User: Which surface of the target, ATP synthase subunit delta from Bacteroidota, does this minibinder cover?

Target: MSEQRVASRYAKALIDLAKEQNVLEAVKTDIIQFQRITKQNVSLQTMLKSPVVNNGDKIAVLKKVFHTGFNPMTLSFFAIVVRKNRSAVLESIGEAFLQQYNDFNNIISATVKTAQAIDAEVTAEVTQFIEKQSGKKVSLTTVIDPSLIGGLVIQIGDNLYDASISGKINKVKQNLLNTYISK

Starting binder: MKTKMEEKLELAEKELKKYKKEYEPLMKELKAAGDDEDKREEVEDKIEMLFIRRDVKMYPIFNN

Predicted structure:
């Protein structure tokens, strides 16, 4: 059985239980934080994939790292994944959960690259623009890319919307060309 | 007067009874599938997901 199929099965079970118990948003928040912390922590990744660390020790580490602020259902789920000897795919389960959560809620993932941090008003305007274009709710991730001259680049799946200074310069060039040709 | 252990066992029994009600129709579907491997795999997936939900729900009763 593929890792992706196992991960999807565990993710579906967690989503269904969290919906039934009215804690879906809390569990989703926990999974986001789990993914962020684990991505930054190679020792935690190594422990989860280790065949020689026993299940009790794995559970103890997960509780110690995540006990503050995590919903009890999330912690119980981690313990069950470990007890079923699936700790090596726990990151993949988290990824499957977030994808299934977004699919269920008709949410589109969008990435905004900017040269500088953007404020809440600009963030809201970008969000509204993407929602209007897609017809869906938007989950916006902001990435700072100092190589941009100015403005921003929006990626939605395969589509790119370039509002950087470089994109604006190219549009000005086109307008100038059209003006000369028309005359 | 109920002890802590008696309260845990009562809660566990209540939860197990709930999941048993969901399990019984799935077992009937599995038996009815016979040699249809695609149908059997579909039902077995549902049973596995039910067991994961049951185990997550039961975990804190005895591991608080």
């Amino acid at each position: 059985m593929s890792e992706q199929r196992v991960a999807s099965r565990y993710a579906k079970a967690l989503i269904d239980l969290a919906k039934e118990q009215n804690v879906l948003e809390a569990v989703k928040t926990d999974i986001i934080q789990f993914q962020r912390i684990t991505k930054q922590n190679v020792s935690l990744q190594t422990m989860l994939k280790s065949p020689v660390v026993n299940n009790g020790d794995k559970i103890a580490v997960l509780k110690k790292v995540f006990h503050t602020g995590f919903n009890p259902m999330t912690l119980s789920f981690f313990a069950i994944v470990v007890r079923k000897n699936r700790s090596a795919v726990l990151e993949s389960i988290g990824e499957a959960f977030l994808q299934q959560y977004n699919d269920f809620n008709n949410i589109i993932s969008a990435t905004v690259k900017t040269a500088q941090a953007i404020d809440a008003e600009v963030t809201a305007e970008v969000t509204q623009f993407i929602e209007k274009q897609s017809g869906k709710k938007v989950s916006l991730t902001t990435v700072i890319d100092p190589s941009l001259i100015g403005g921003l680049v929006i990626q939605i799946g395969d589509n790119l919307y370039d509002a950087s200074i470089s994109g604006k310069i190219n549009k000005v060039k086109q307008n100038l060309l059209n003006t000369y040709i028309s005359k | 007067m109920k002890t802590k252990m008696e309260e845990k066992l009562e809660l566990a029994e209540k939860e197990l009874k709930k999941y048993k009600k969901e399990y019984e129709p799935l077992m009937k579907e599995l038996k009815a599938a016979g040699d249809d491997e695609d149908k059997r795999e579909e039902v077995e997936d549902k049973i596995e997901m039910l067991f994961i939900r049951r185990d997550v729900k039961m975990y804190p009763i005895f591991n608080n």

Advisor: It covers a helical face, mainly using its second helix. The target's Tyr10, Ala13, Leu17, Phe77 and Ile80 form a hydrophobic centre, bordered by charged residues including Arg9, Glu20, Lys63 and Lys84. All structures and binding effects here are model predictions, not experimental findings.

User: Is P60H worth synthesizing for tighter binding?

Advisor: Likely yes, as binding is predicted to improve. The binder's Pro60 only grazes target Ser76, whereas histidine rests against target Pro72 and Met73. Binder Lys57 also gains a hydrogen bond to target Gln21. Extra coverage and removing a proline from a helix may both help. This becomes the parent sequence, the best so far, on which new replacements are made.

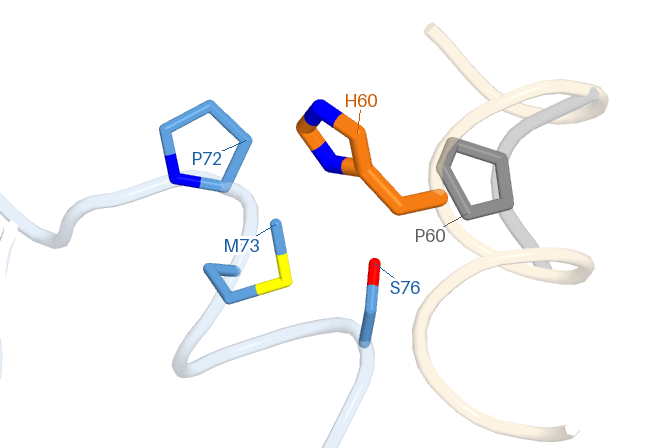
P60H near target Pro72, Met73 and Ser76, with the old side chain gray, the new one orange and target residues blue. Only one of the repeated predictions is pictured each time, with dashes for its possible hydrogen bonds; a bond that most other predictions lack is treated as absent in the text.

User: What is the expected effect of K18Y, M49E, L50P and V56T together?

Advisor: They are expected to diminish binding, so the parent stays. Binder Tyr18 trades a salt bridge with target Glu20 for a hydrogen bond and packing. Binder Glu49 leaves target Arg9 and sits near the like-charged Asp16, while binder Thr56 loses target Ile80. Pro50 makes no lasting contact but could distort the binder's helix. No one replacement can be blamed.

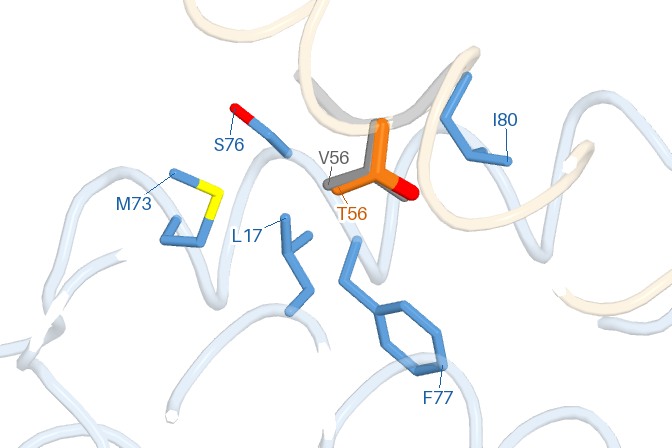
V56T beside target Leu17, Ser76, Phe77 and Ile80.

User: Do K17A and M49R strengthen or weaken binding?

Advisor: They are predicted to strengthen it, and both enter the parent sequence. Binder position 17 stays off the interface. Binder Arg49 lies against target Arg9 and Lys12, as methionine did, and binder Ile52 now reaches Arg9 too. Alanine may favour the helix, and arginine keeps a long chain for packing, but their contributions cannot be separated.

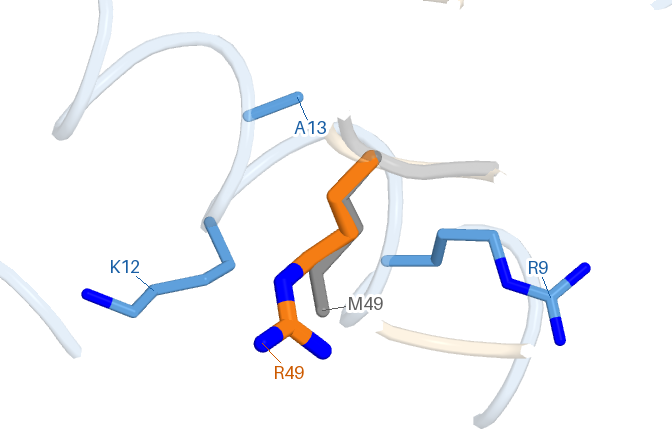
M49R beside target Arg9, Lys12 and Ala13.

User: Is V56T alone a favourable change?

Advisor: It is predicted to be neutral and is not kept. Threonine, shaped much like valine but more polar, retains target Leu17, Ser76 and Phe77 while losing Ile80. Binder Ile52 picks up target Phe77 and Lys84, perhaps compensating.

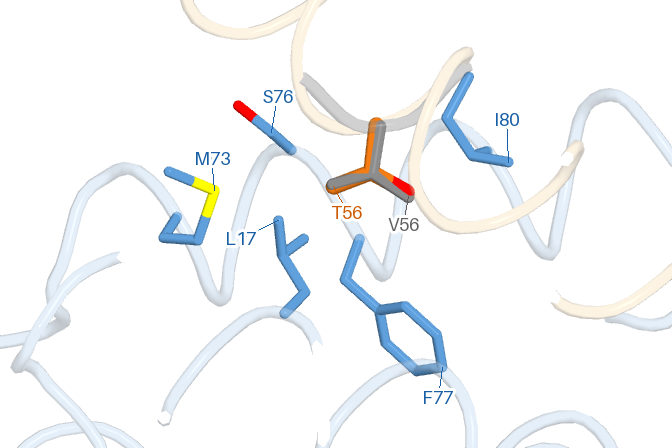
V56T among target Leu17, Ser76, Phe77 and Ile80.

User: Is a design with K20G and E37K worth making?

Advisor: Probably not; predicted binding looks unchanged. Neither binder position holds a contact with the target before or after, and the parent stays.

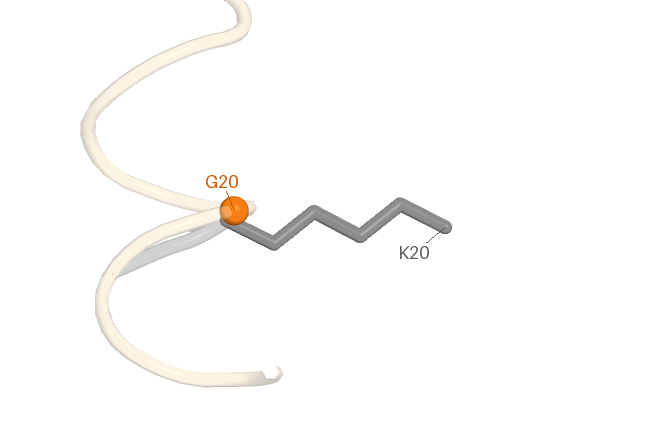
K20G, with no target residue close enough to draw.

User: What should I expect from D45N with I52V?

Advisor: Expect much weaker binding, so both are dropped. Binder Asn45 offers target Arg9 a hydrogen bond in place of aspartate's salt bridge. The shorter binder Val52 keeps target Tyr10 and Ala13 but no longer reaches Arg9. Both loosen the hold on that arginine, which may explain the loss, though neither is isolated.

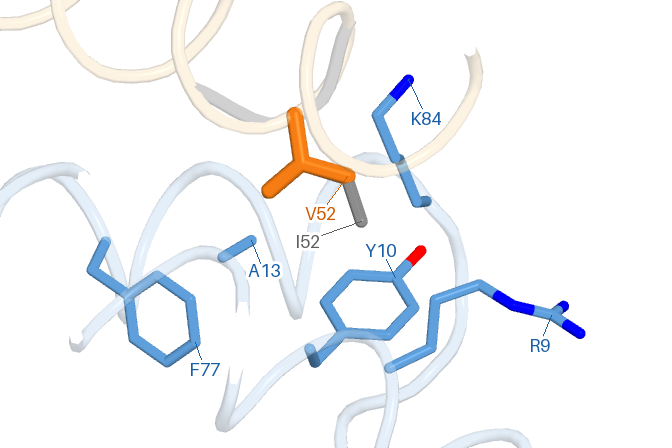
I52V near target Arg9, Tyr10 and Ala13.

User: Does D38V strengthen or weaken binding?

Advisor: Neither; predicted binding stays about the same, and the parent stands. Binder position 38 makes no sustained target contact as aspartate or valine.

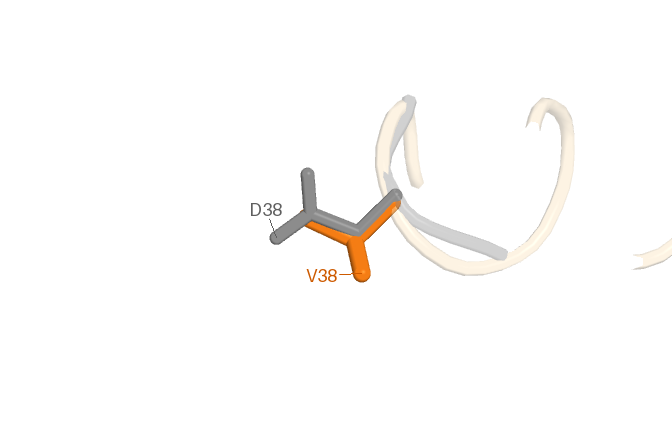
D38V, with no target residue within drawing range.

User: Is K21A favourable?

Advisor: It is neutral in the predictions and is not adopted. The binder's Lys21, on its first helix, has no stable contact for alanine to lose, and alanine adds none.

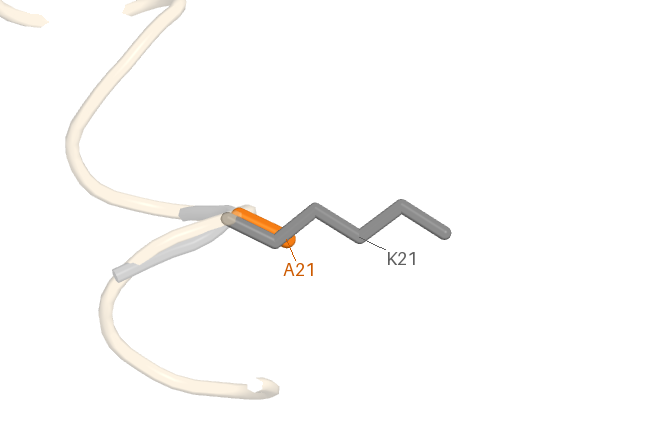
K21A, with no target residue near enough to show.

User: Would D45N, R49K, R53Q and Y59D together be worth synthesizing?

Advisor: No, predicted binding is far worse, and the parent stays. Binder Asn45 gives up the salt bridge to target Arg9, and binder Gln53 loses both the bridge to target Glu20 and packing on Leu17. Binder Asp59 loses tyrosine's contacts with target Lys63 and Ala79. New salt bridges, from binder Lys49 to target Asp16 and binder Asp59 to target Arg83, apparently cannot make up for these combined losses.

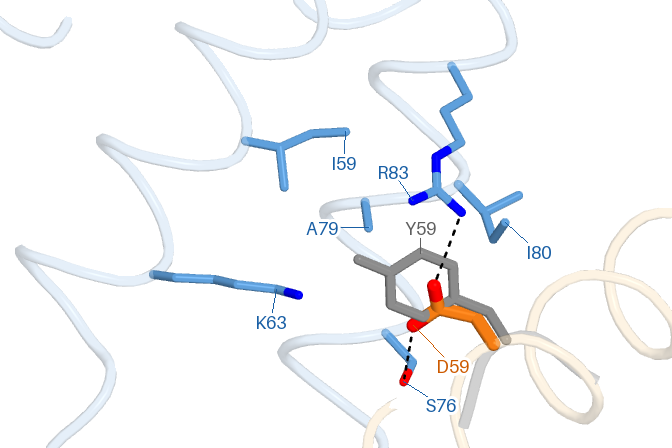
Y59D near target Lys63, Ser76, Ala79, Ile80 and Arg83.

User: What is the expected effect of E41S?

Advisor: It is expected to have essentially none, so it is not kept. Binder Glu41 forms a salt bridge with target Arg5 in the starting model, but only brushes it in the parent, as does serine. That peripheral pairing seems dispensable.

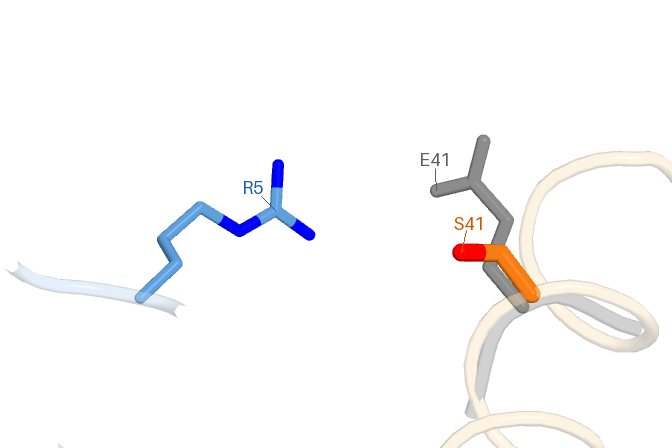
E41S near target Arg5.

User: Do K18M, E22A, D45A and E48M strengthen or weaken binding?

Advisor: They are predicted to weaken it greatly and are dropped. They remove a possible repulsion between binder Glu22 and target Glu20, but also the salt bridges from binder Lys18 to target Glu20 and binder Asp45 to target Arg9. Binder Glu48, which lies against Arg9, goes too. Losing these partners is a plausible cause, but the variant has no reliable binding pose to inspect.

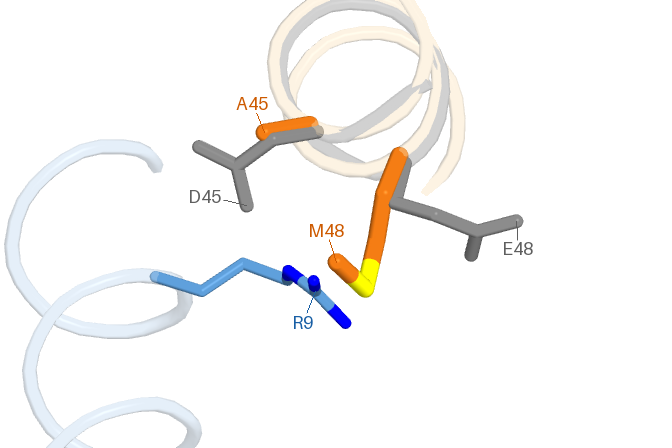
E48M and D45A near target Arg9, with the variant laid onto the parent's pose.

User: Is E41D with I52Y favourable?

Advisor: No, it is predicted to be strongly unfavourable, and the parent stands. Binder Ile52 fits against target Arg9, Tyr10 and Ala13, where a tyrosine ring may be too bulky. Since binder position 41 tolerates serine, I52Y is the likelier cause. That remains an inference, as the complex cannot be modelled with confidence.

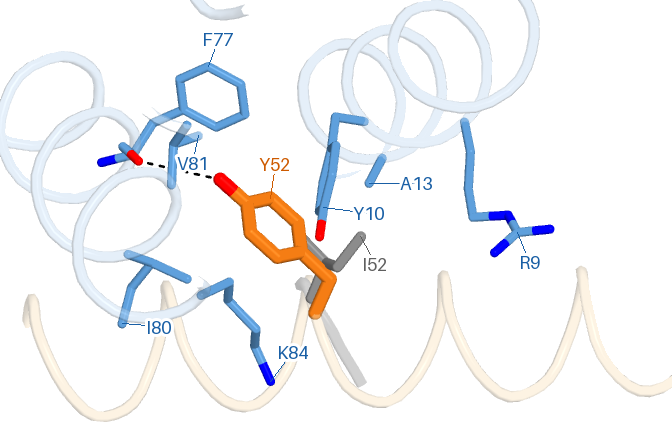
I52Y near target Arg9, Tyr10, Ala13, Phe77 and Lys84.

User: Is Y59V worth making for tighter binding?

Advisor: No, it is predicted to bind worse and is not kept. Binder Tyr59 hydrogen-bonds to target Lys63 and spreads over Ser76, Ala79, Ile80 and Arg83. Valine reaches only Ser76 and Ile80. Binder Asn64 gains contact with target Pro72, but that seems a poor substitute for the ring and its hydroxyl.

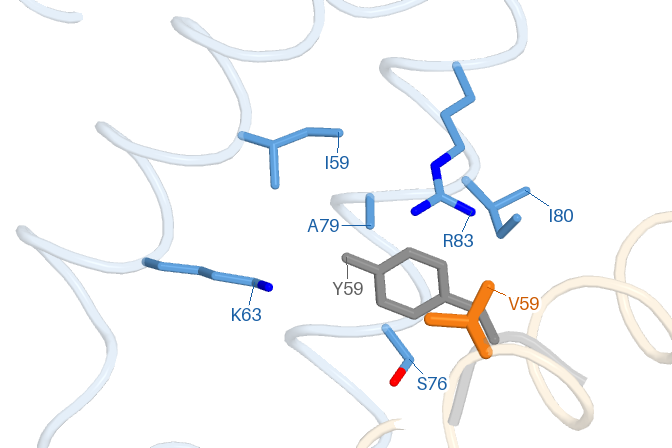
Y59V near target Lys63, Ser76, Ala79, Ile80 and Arg83.

User: What effect should V56M have?

Advisor: It is expected to diminish binding sharply, so valine stays. Binder Val56 nestles among target Leu17, Ser76, Phe77 and Ile80, and with methionine no dependable pose emerges. Because the similarly sized threonine is tolerated, the longer side chain probably overfills this space, despite being hydrophobic.

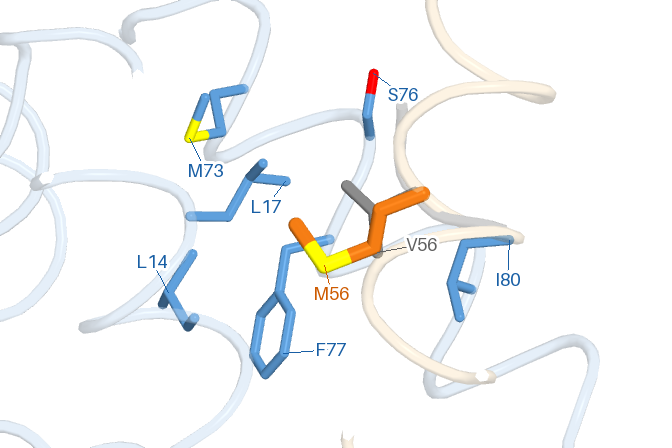
V56M among target Leu17, Ser76, Phe77 and Ile80.

User: Do Y19F and V56T strengthen or weaken binding?

Advisor: They are predicted to weaken it, and the parent stays. Binder Tyr19 lightly touches target Leu17 and Glu20, while phenylalanine keeps no regular contact. Binder Thr56 again loses target Ile80, and binder Arg53 shifts from target Leu17 to Asp16. V56T alone is neutral on this parent, which points to the missing tyrosine hydroxyl or to the combination.

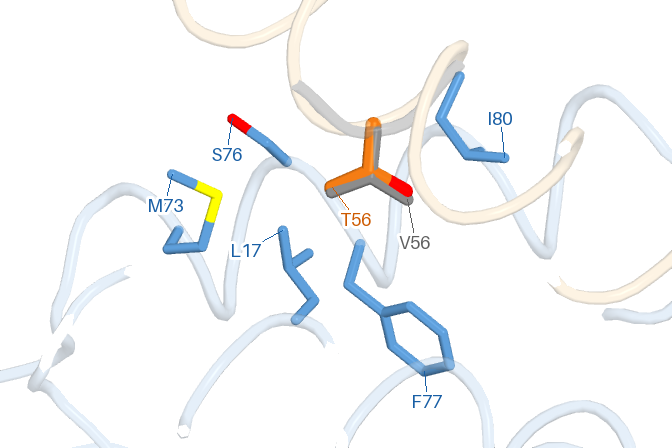
V56T next to target Leu17, Ser76, Phe77 and Ile80.

User: Are E24D, D35N, V56T and K57L favourable together?

Advisor: Yes, they are predicted to be favourable, and all enter the parent sequence. Binder Leu57 packs against target Gln21 without lysine's hydrogen bond. Binder Thr56 loses target Ile80, while binder Ile52 gains target Phe77 and Lys84, and binder Asp55 adds packing on Lys84. Binder Lys18 loses its salt bridge to target Glu20, and binder positions 24 and 35 stay off the interface. V56T alone is neutral, so the gain seems to need at least one of the others, but the contacts do not show which.

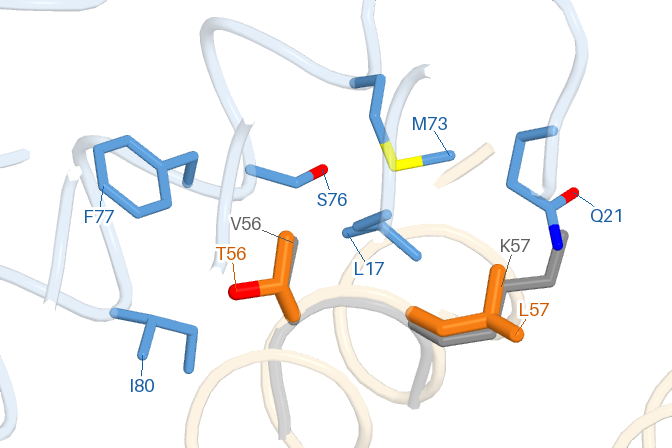
V56T and K57L near target Leu17, Gln21, Ser76, Phe77 and Ile80.

User: Is E48I worth synthesizing?

Advisor: No, predicted binding is much worse, so it is dropped. Binder Glu48 lies against target Arg9, and the isoleucine variant cannot be placed reliably on the target. Isoleucine branches next to the backbone and may fit poorly there, though the contacts cannot confirm this.

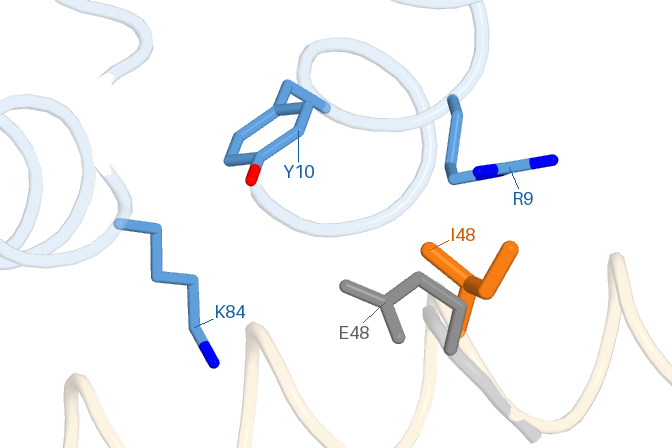
E48I near target Arg9, Tyr10 and Lys84, with the variant laid onto the parent's pose.

User: What is the expected effect of E15Q with E48Y?

Advisor: Binding is expected to stay about the same, and the parent stands. Binder position 15 just skims target Gln21 either way. Binder Tyr48 packs on target Arg9 as glutamate does, and binder Arg49 gains target Ala13. This suggests that position 48 depends more on shape than on negative charge.

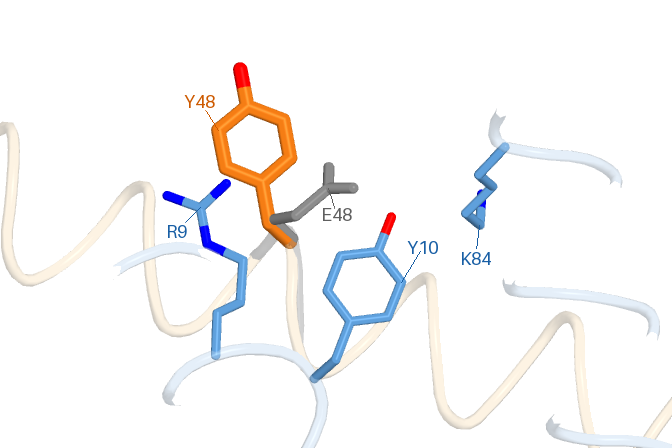
E48Y near target Arg9, Tyr10 and Lys84.

User: Which design is best overall?

Advisor: It is the one carrying K17A, E24D, D35N, M49R, V56T, K57L and P60H. It is predicted to bind far better than the start, with a confidently modelled interface.

Final binder: MKTKMEEKLELAEKELAKYKKEYDPLMKELKAAGNDEDKREEVEDKIERLFIRRDTLMYHIFNN

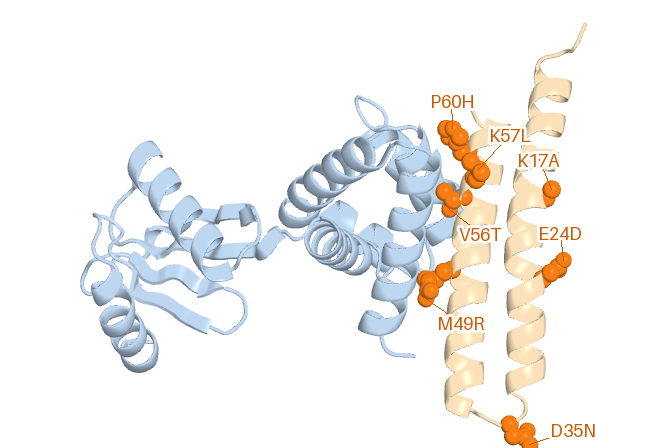
The final complex, with the target pale blue, the binder pale orange and side chains that differ from the start as orange spheres.

User: What does this target want from a binder?

Advisor: The predictions favour compact side chains at the centre: isoleucine at binder position 52 against target Tyr10 and Ala13, and valine or threonine at 56 against target Leu17 and Phe77. At one end they favour binder Tyr59, reaching target Lys63 and Ile80, and binder His60 over target Pro72 and Met73.

Around the centre, the best model pairs binder Asp45 with target Arg9, binder Arg53 with target Glu20 and binder Asp55 with target Lys84, though none of these bridges is tested alone. Glutamate or tyrosine at binder position 48, and arginine at 49, supply packing against target Arg9, and binder Leu57 rests on target Gln21.

The predictions argue against methionine at binder position 56, isoleucine at 48 and valine at 59. Less directly, they discourage resizing Ile52, neutralizing Asp45 or removing the hydroxyl of Tyr19. Replacements at binder positions 20, 21, 37, 38 and 41 make little predicted difference.